User: The target is a thioesterase from Vibrio, possibly a single domain of it: MKITEFIKTFDVRFTDLNAGNHLSNHMFLAYITDHLSCYLNEHGWSLGNIYGYSTLLTEVSIKFKREVFEFDQVTLRISETNIKSRKLSIHFTATVKDKIVATSVHDYSLMKDNRISSISEDVTKLFLI

The starting binder is a nanobody, numbered sequentially along its chain: QVQLVESGGGLVQAGGSLRLSCAASGSITNVFSTGWYRQAPGKERELVAAILSGGFRYYADSVKGRFTISRDNAKNTVYLQMNSLKPEDTAVYYCNFDPLGGEGVYGDGDEYWGKGTPVTVSS

A model of the two together, with the target as the first chain:
Amino acid sequence: MKITEFIKTFDVRFTDLNAGNHLSNHMFLAYITDHLSCYLNEHGWSLGNIYGYSTLLTEVSIKFKREVFEFDQVTLRISETNIKSRKLSIHFTATVKDKIVATSVHDYSLMKDNRISSISEDVTKLFLI
Amino acid sequence: QVQLVESGGGLVQAGGSLRLSCAASGSITNVFSTGWYRQAPGKERELVAAILSGGFRYYADSVKGRFTISRDNAKNTVYLQMNSLKPEDTAVYYCNFDPLGGEGVYGDGDEYWGKGTPVTVSS
């Protein structure tokens, strides 16, 4: 299964809300992290172990367009990946009832022995679209 | 004020191709997304494809691998190349521009919509 075919939906819970009664901005990051963890698990890996490397989230850019409320069903998709020698960028798109509510770009480094490593061919295959 | 004009729709046989165009007649800057929705008779309007802020693209699952969205920034024009068309793709296709700076933090701002271009795919 390609990473762009791995689609998850979550229902917004009361405990996901901020004081303004919509999905907390940090909970979006939490659900994205879970999405990536689940994808890696489908391939026998984890965020802490991809071919002996761990992931380090180094940068996040999120654009929020529409408020998301309790009981909304949010669908997360990975719309693009970009792989450079030391950087993996994963692009997420969130929709509610076919409206795009947020987009994000997450940059990861791969770590081994407390050092950033080049992204190997084996790791690259997990993120090819 | 921005107006959107779709073109390129029509009747095509299953397996055929069409290219839709959407030209903006006015200045649009700082869009959150631009793209295409469609609405078949008796169904709700659904998102088909979009170019998002930052330049990456979104496709609905039903069209992945068959449709390609692109943009000509100099002409403020968005294209939808539709290949391997199926009867299920029959709908009115609407161009959409969703401004980045037109809302409060999370609100639905004024989107711009075209009038639609009908596409019919015969079996």
């Amino acid at each position: 299964m390609k990473i762009t075919e791995f689609i998850k939906t979550f229902d917004v819970r009361f405990t996901d809300l901020n004081a303004g009664n919509h999905l907390s901005n940090h909970m979006f990051l939490a659900y994205i992290t879970d999405h990536l963890s689940c994808y890696l698990n489908e391939h026998g890996w984890s965020l802490g172990n991809i071919y002996g490397y761990s992931t380090l989230l180094t940068e996040v850019s999120i654009k929020f367009k529409r408020e998301v409320f309790e009981f909304d069903q949010v669908t997360l998709r990975i719309s693009e990946t970009n792989i450079k020698s030391r950087k993996l960028s994963i692009h997420f798109t969130a929709t509610v009832k076919d409206k795009i509510v947020a987009t994000s770009v997450h940059d990861y480094s791969l770590m081994k022995d407390n050092r950033i490593s080049s992204i190997s061919e084996d790791v690259t295959k997990l993120f090819l679209i | 004020q921005v107006q959107l004009v779709e073109s390129g729709g029509g009747l095509v046989q299953a397996g055929g191709s069409l290219r839709l165009s959407c030209a903006a007649s006015g200045s649009i800057t700082n869009v959150f997304s631009t793209g295409w929705y469609r609405q078949a008779p008796g169904k709700e309007r659904e998102l088909v494809a979009a170019i998002l802020s930052g330049g990456f693209r979104y496709y609905a699952d039903s069209v992945k691998g068959r449709f390609t969205i692109s943009r000509d920034n100099a002409k403020n024009t968005v294209y939808l190349q539709m290949n391997s068309l199926k009867p299920e793709d029959t709908a009115v296709y609407y161009c959409n521009f969703d401004p980045l700076g037109g809302e409060g933090v999370y609100g639905d701002g004024d989107e711009y919509w075209g009038k639609g271009t009908p596409v019919t795919v015969s079996s």

Expert: All structures and outcomes here are model predictions, with no binding measurements behind them.

User: The first variant is F56->R. In the binder's CDR2, F56 lies against the target's S79, E80, H91 and T103. What happens?

Expert: It scores below the starting design and is set aside. The model cannot place this binder reliably. Arginine might seem a match for the target's E80, but this strand surface probably suits a flat, rigid ring better than a flexible, charged chain.

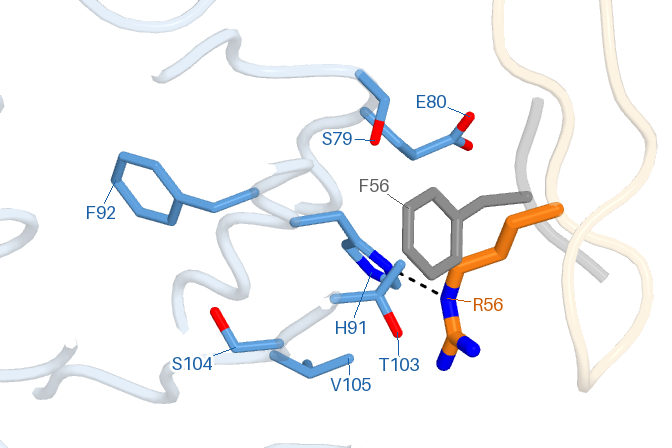
F56->R near the target's S79, E80, H91 and T103, with the old side chain gray, the new one orange and target residues blue. Only one of the repeated predictions is pictured each time, with dashes for its possible hydrogen bonds; the description keeps to bonds found in a majority of the models.

User: What about L100->W in CDR3? The binder's L100 makes no consistent contact with the target.

Expert: This variant is a better predicted binder and becomes the best design so far. W100 rests against the target's K63, F64 and K65, probably because the larger ring reaches a surface that leucine cannot, including the nonpolar stems of the lysines. Elsewhere, binder L52 gains a contact with target I100, while binder F32 and S53 lose packing against target A102 and K63, respectively.

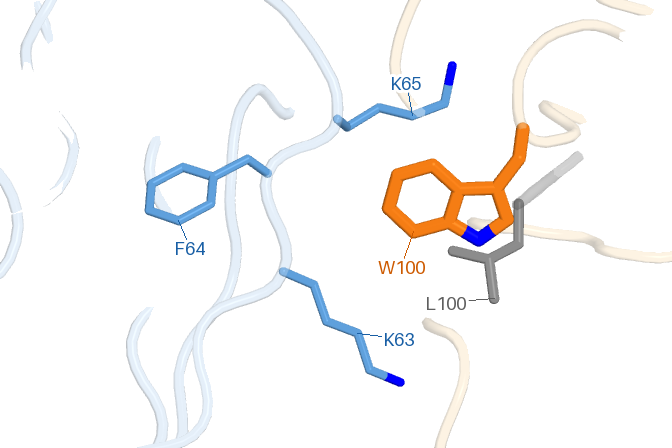
L100->W beside the target's K63, F64 and K65.

User: With W100 in place, how does Y106->R do? This CDR3 tyrosine touches the target's F64.

Expert: It scores about level with the best design so far and is not kept. R106 lies against the target's E67 instead, without a predicted salt bridge. One modest contact seems to replace another.

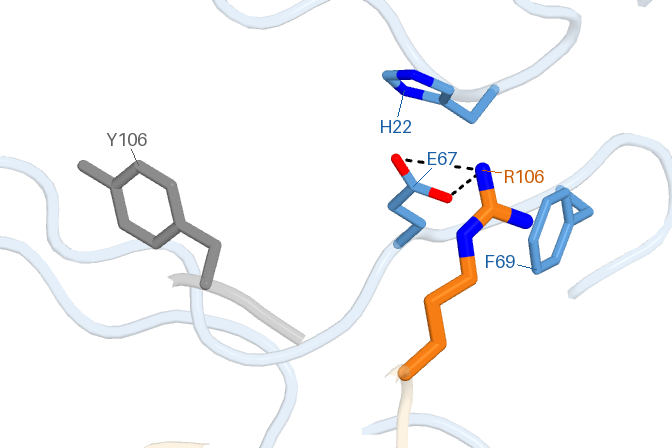
Y106->R with the target's H22, E67 and F69, the earlier binder superimposed on the new pose.

User: The binder's D98, in CDR3, forms salt bridges with the target's K65 and R66. What does D98->E do?

Expert: The mutation is computed to be strongly unfavorable, and D98 stays. No trustworthy binding arrangement emerges. Glutamate keeps the charge but adds a methylene group, so the result suggests that the carboxylate's exact position, or aspartate's effect on loop shape, matters.

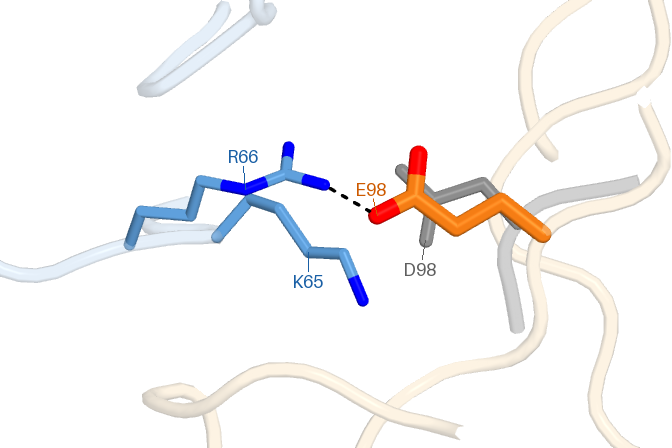
D98->E near the target's K65 and R66.

User: Now take F32->Y together with D108->S. The binder's F32, in CDR1, sits against the target's K65, I100 and T103, and its D108, in CDR3, touches and forms a salt bridge with target R66.

Expert: The pair scores far below the best design so far and is dropped. The binder's position becomes uncertain. Tyrosine may push a hydroxyl into a snug site, and serine gives up a charge pair, but their effects cannot be separated here.

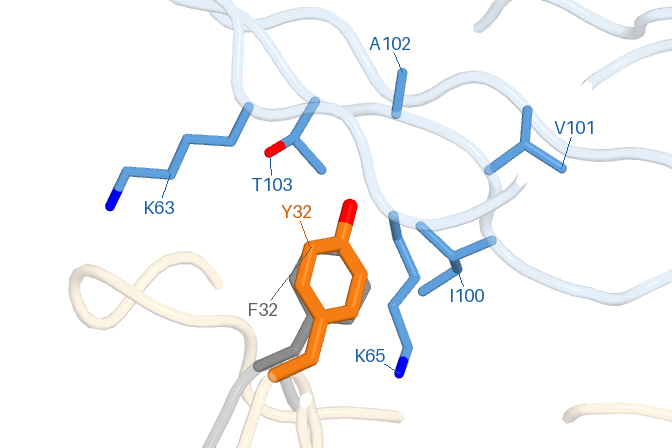
F32->Y near the target's K65, I100 and T103.

User: And Y58->Q in CDR2? The binder's Y58 hydrogen-bonds to the target's R77 and lies across R77, T93 and T95.

Expert: This is a poorer predicted binder, so Y58 remains. Q58 still touches target R77 and hydrogen-bonds to T93, but loses the hydrogen bond to R77 and the contact with T95. Binder L47 gains a backbone hydrogen bond to target D98, while binder D61 loses its salt bridge with target R77 and binder L52 leaves target I100. The ring probably supports a wider patch than glutamine can.

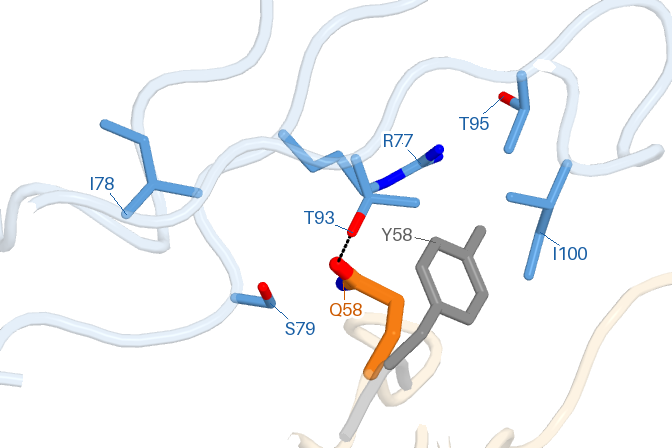
Y58->Q with the target's R77, T93, T95 and I100.

User: The binder's L52, also in CDR2, contacts the target's I100 and T103. How does L52->Y fare?

Expert: It is expected to be a much weaker binder and is discarded. The model finds no dependable placement for it. One possibility is that tyrosine's hydroxyl ends up against a largely nonpolar patch with no hydrogen-bond partner.

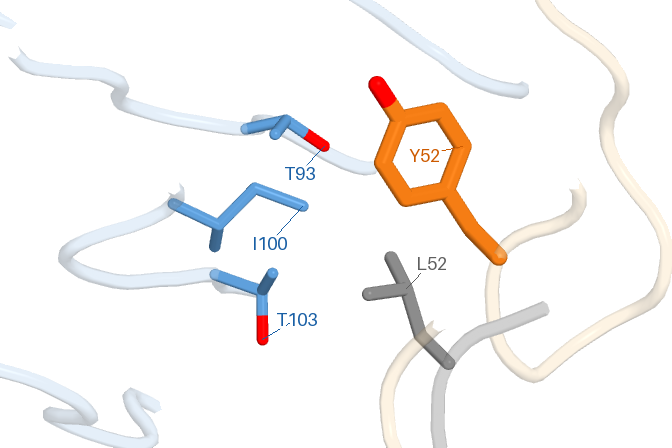
L52->Y near the target's T93, I100 and T103.

User: What about D98->L, at the binder aspartate that pairs with the target's K65 and R66?

Expert: The variant scores far below the best design so far, which stays as it is. The predicted docking is unreliable. Leucine branches like aspartate but has no charge, so it presumably leaves both basic side chains without this partner.

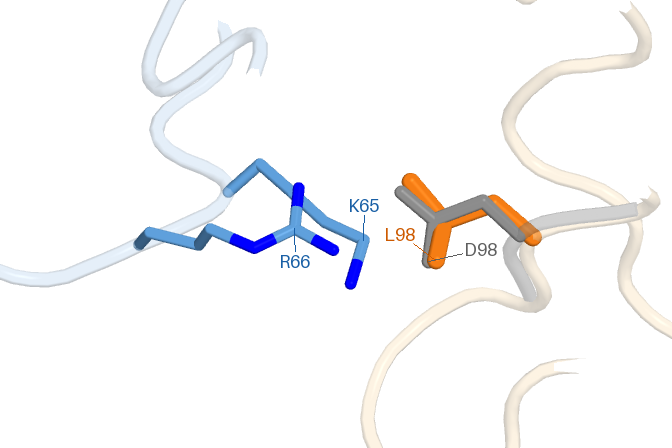
D98->L with the target's K65 and R66, the variant superimposed on the earlier design's pose.

User: Suppose L52->F is combined with V105->G. The binder's L52 touches the target's I100 and T103, while its V105, in CDR3, has no lasting target contact.

Expert: Together they are computed to be favorable, and both carry forward in the best design so far. F52 keeps the leucine's contacts and adds target H91, while G105 makes no regular contact. Binder R57 gains a backbone hydrogen bond to target E80, and binder Y58 trades target T95 for S79.

Phenylalanine may fill the site without the burden of tyrosine's hydroxyl. Glycine could also help by freeing the loop, so neither mutation can take the credit alone.

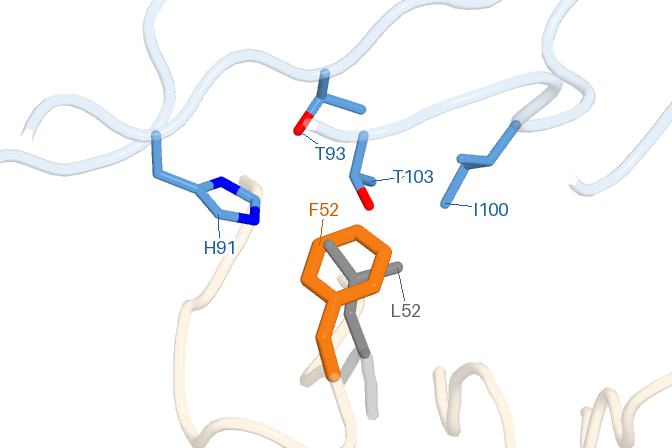
L52->F with the target's H91, T93, I100 and T103.

User: On that design, what does D98->A do to the binder, given the aspartate's salt bridges with the target's K65 and R66?

Expert: It gives a far poorer predicted binder, with no well-defined pose, and is not kept. Alanine removes the charge without adding bulk. Taken with glutamate and leucine, this suggests the site needs both a negative charge and aspartate's short reach.

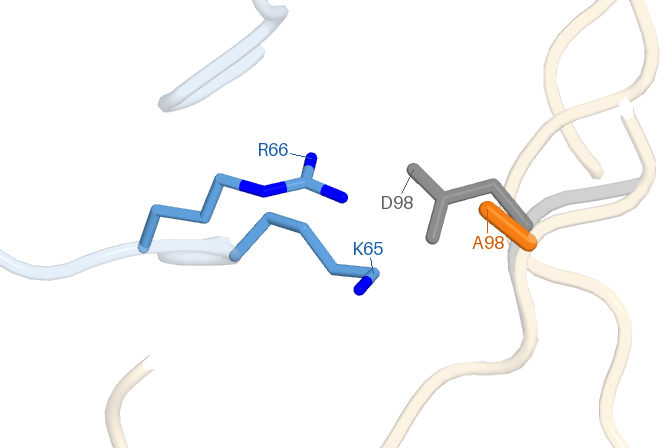
D98->A with the target's K65 and R66, the variant superimposed on the earlier design's pose.

User: Consider S33->P with F52->I. The binder's S33, in CDR1, only grazes the target's I100, and its F52 rests on target H91, I100 and T103.

Expert: This combination is computed to be strongly unfavorable, so neither mutation stays. The model is unsure where the binder sits. Proline could distort the backbone next to binder F32, and isoleucine may cover the site less well than a ring. Either or both could be responsible.

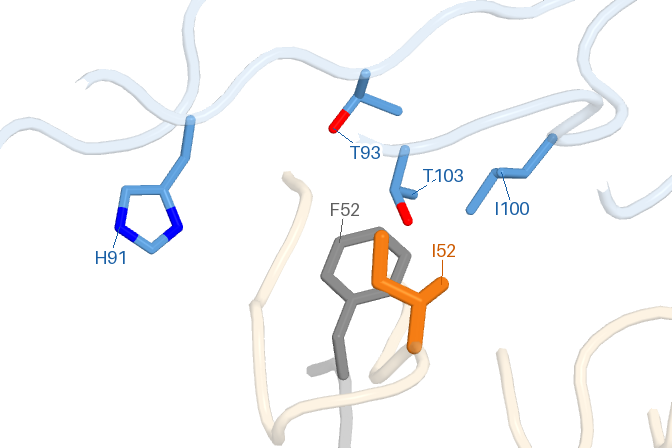
F52->I near the target's H91, T93, I100 and T103.

User: What happens with W100->L, which restores the binder's original leucine? W100 lies against the target's K63, F64 and K65.

Expert: The variant scores far below the best design so far, and W100 is retained. No convincing pose is predicted. This agrees with the earlier gain from tryptophan and suggests that its broad ring is an anchor. The contacts do not explain why the starting design accommodates leucine more easily.

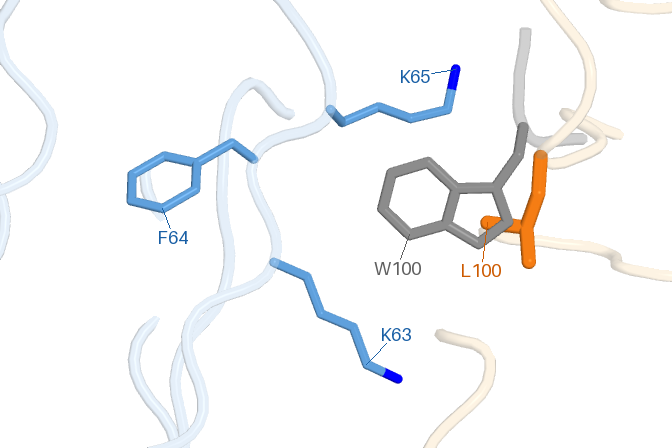
W100->L with the target's K63, F64 and K65, the variant superimposed on the earlier design's pose.

User: How about F52->L with F56->R? The binder's F52 contacts the target's H91, I100 and T103, and its F56 now contacts target E80, H91 and V105.

Expert: A much weaker binder is expected, and both phenylalanines stay. L52 only brushes the target's T93, I100 and T103. R56 touches target E80 and H91 and hydrogen-bonds to H91, but loses V105. Binder R57 loses its backbone hydrogen bond to target E80, and binder Y58 leaves target S79, although binder Y106 gains target E67.

The new contacts apparently cannot replace two rings on the sheet. F56->R is unfavorable alone in the starting design, but each mutation's share here is unknown.

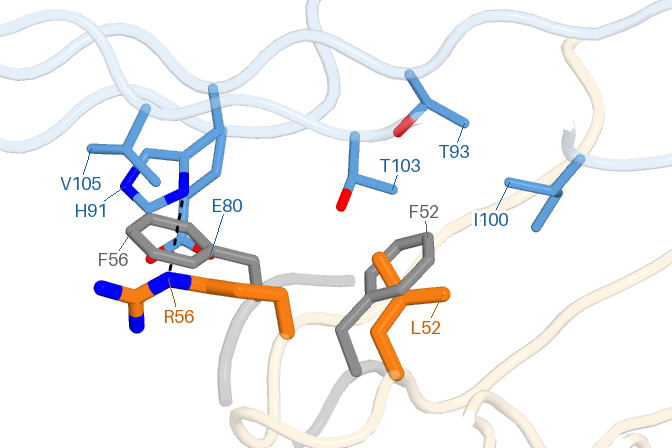
F52->L and F56->R with the target's E80, H91, T93, I100, T103 and V105.

User: The binder's E111, in CDR3, forms salt bridges with the target's R66 and K99. What comes of E111->D?

Expert: It scores far below the best design so far and is set aside. The binder's placement is no longer reliable. Aspartate has the same charge but is probably too short to reach both partners. As at binder position 98, the two acids are not interchangeable in these predictions.

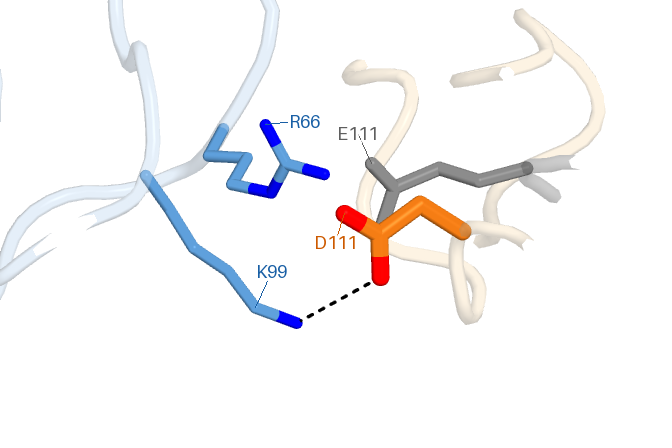
E111->D near the target's R66 and K99.

User: And G54->D in CDR2? The binder's G54 has no persistent contact with the target.

Expert: This variant is expected to be a stronger binder and becomes the best design so far. D54 forms a salt bridge with the target's K63, which also hydrogen-bonds to binder S53 and touches binder W100. The gain probably comes from adding a complementary charge without giving up an existing contact.

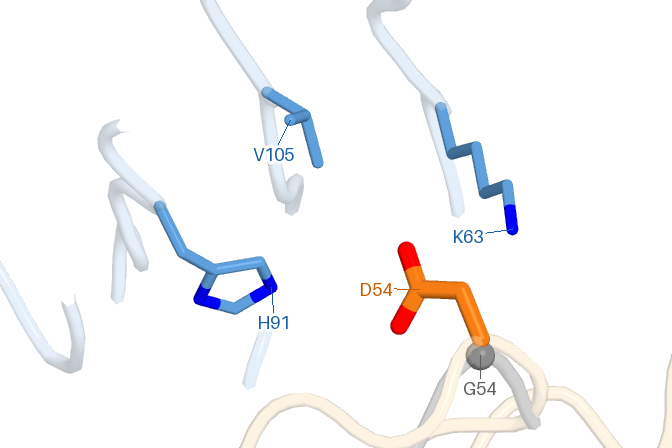
G54->D with the target's K63, H91 and V105.

User: What about F32->E? The binder's F32 sits against the target's K65, I100 and T103.

Expert: The mutation is computed to be strongly unfavorable, and F32 stays. The model gives no credible pose. Although target K65 is close, glutamate removes the ring and puts a charge beside nonpolar target I100. This site likely needs hydrophobic packing, which also fits the result for tyrosine, though that variant carries a second mutation.

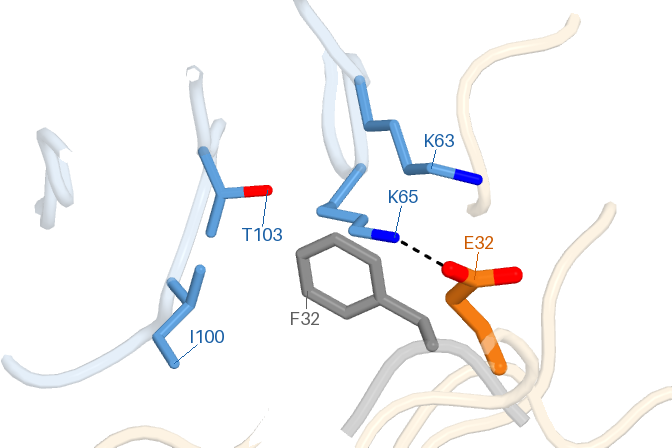
F32->E near the target's K63, K65, I100 and T103.

User: Which design is best overall, and what does this target want from a binder?

Expert: The best design carries L52->F, G54->D, L100->W and V105->G. It scores far above the start, and its interface is predicted with confidence. Its sequence is: QVQLVESGGGLVQAGGSLRLSCAASGSITNVFSTGWYRQAPGKERELVAAIFSDGFRYYADSVKGRFTISRDNAKNTVYLQMNSLKPEDTAVYYCNFDPWGGEGGYGDGDEYWGKGTPVTVSS

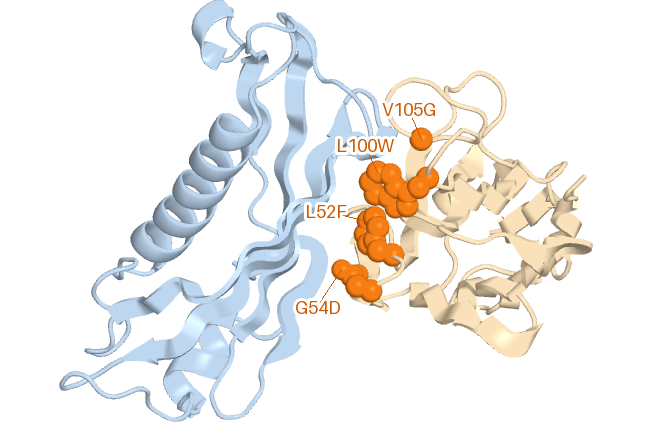
The whole final complex, with the target pale blue, the binder pale orange and the side chains that differ from the start as orange spheres.

The predictions favor aromatic side chains over the target's strands. Binder F32 and F52 cover target I100 and T103, binder F56 lies on target E80, H91 and V105, and binder Y58 spans target R77, S79 and T93. Binder W100 covers target K63 through K65. Support for F52 is less direct, since it enters together with G105.

They also favor acids of the proper length facing the target's basic residues: binder D54 for target K63, binder D98 for target K65 and R66, and binder E111 for target R66 and K99. Binder position 106 appears more tolerant, accepting tyrosine or arginine.

The changes to avoid, according to the predictions, are polar or charged replacements for the rings at binder positions 32, 56 and 58, tyrosine at 52 and leucine at 100. Removing the acid at 98 is also disfavored, as is swapping aspartate and glutamate at 98 or 111, even though the charge is preserved.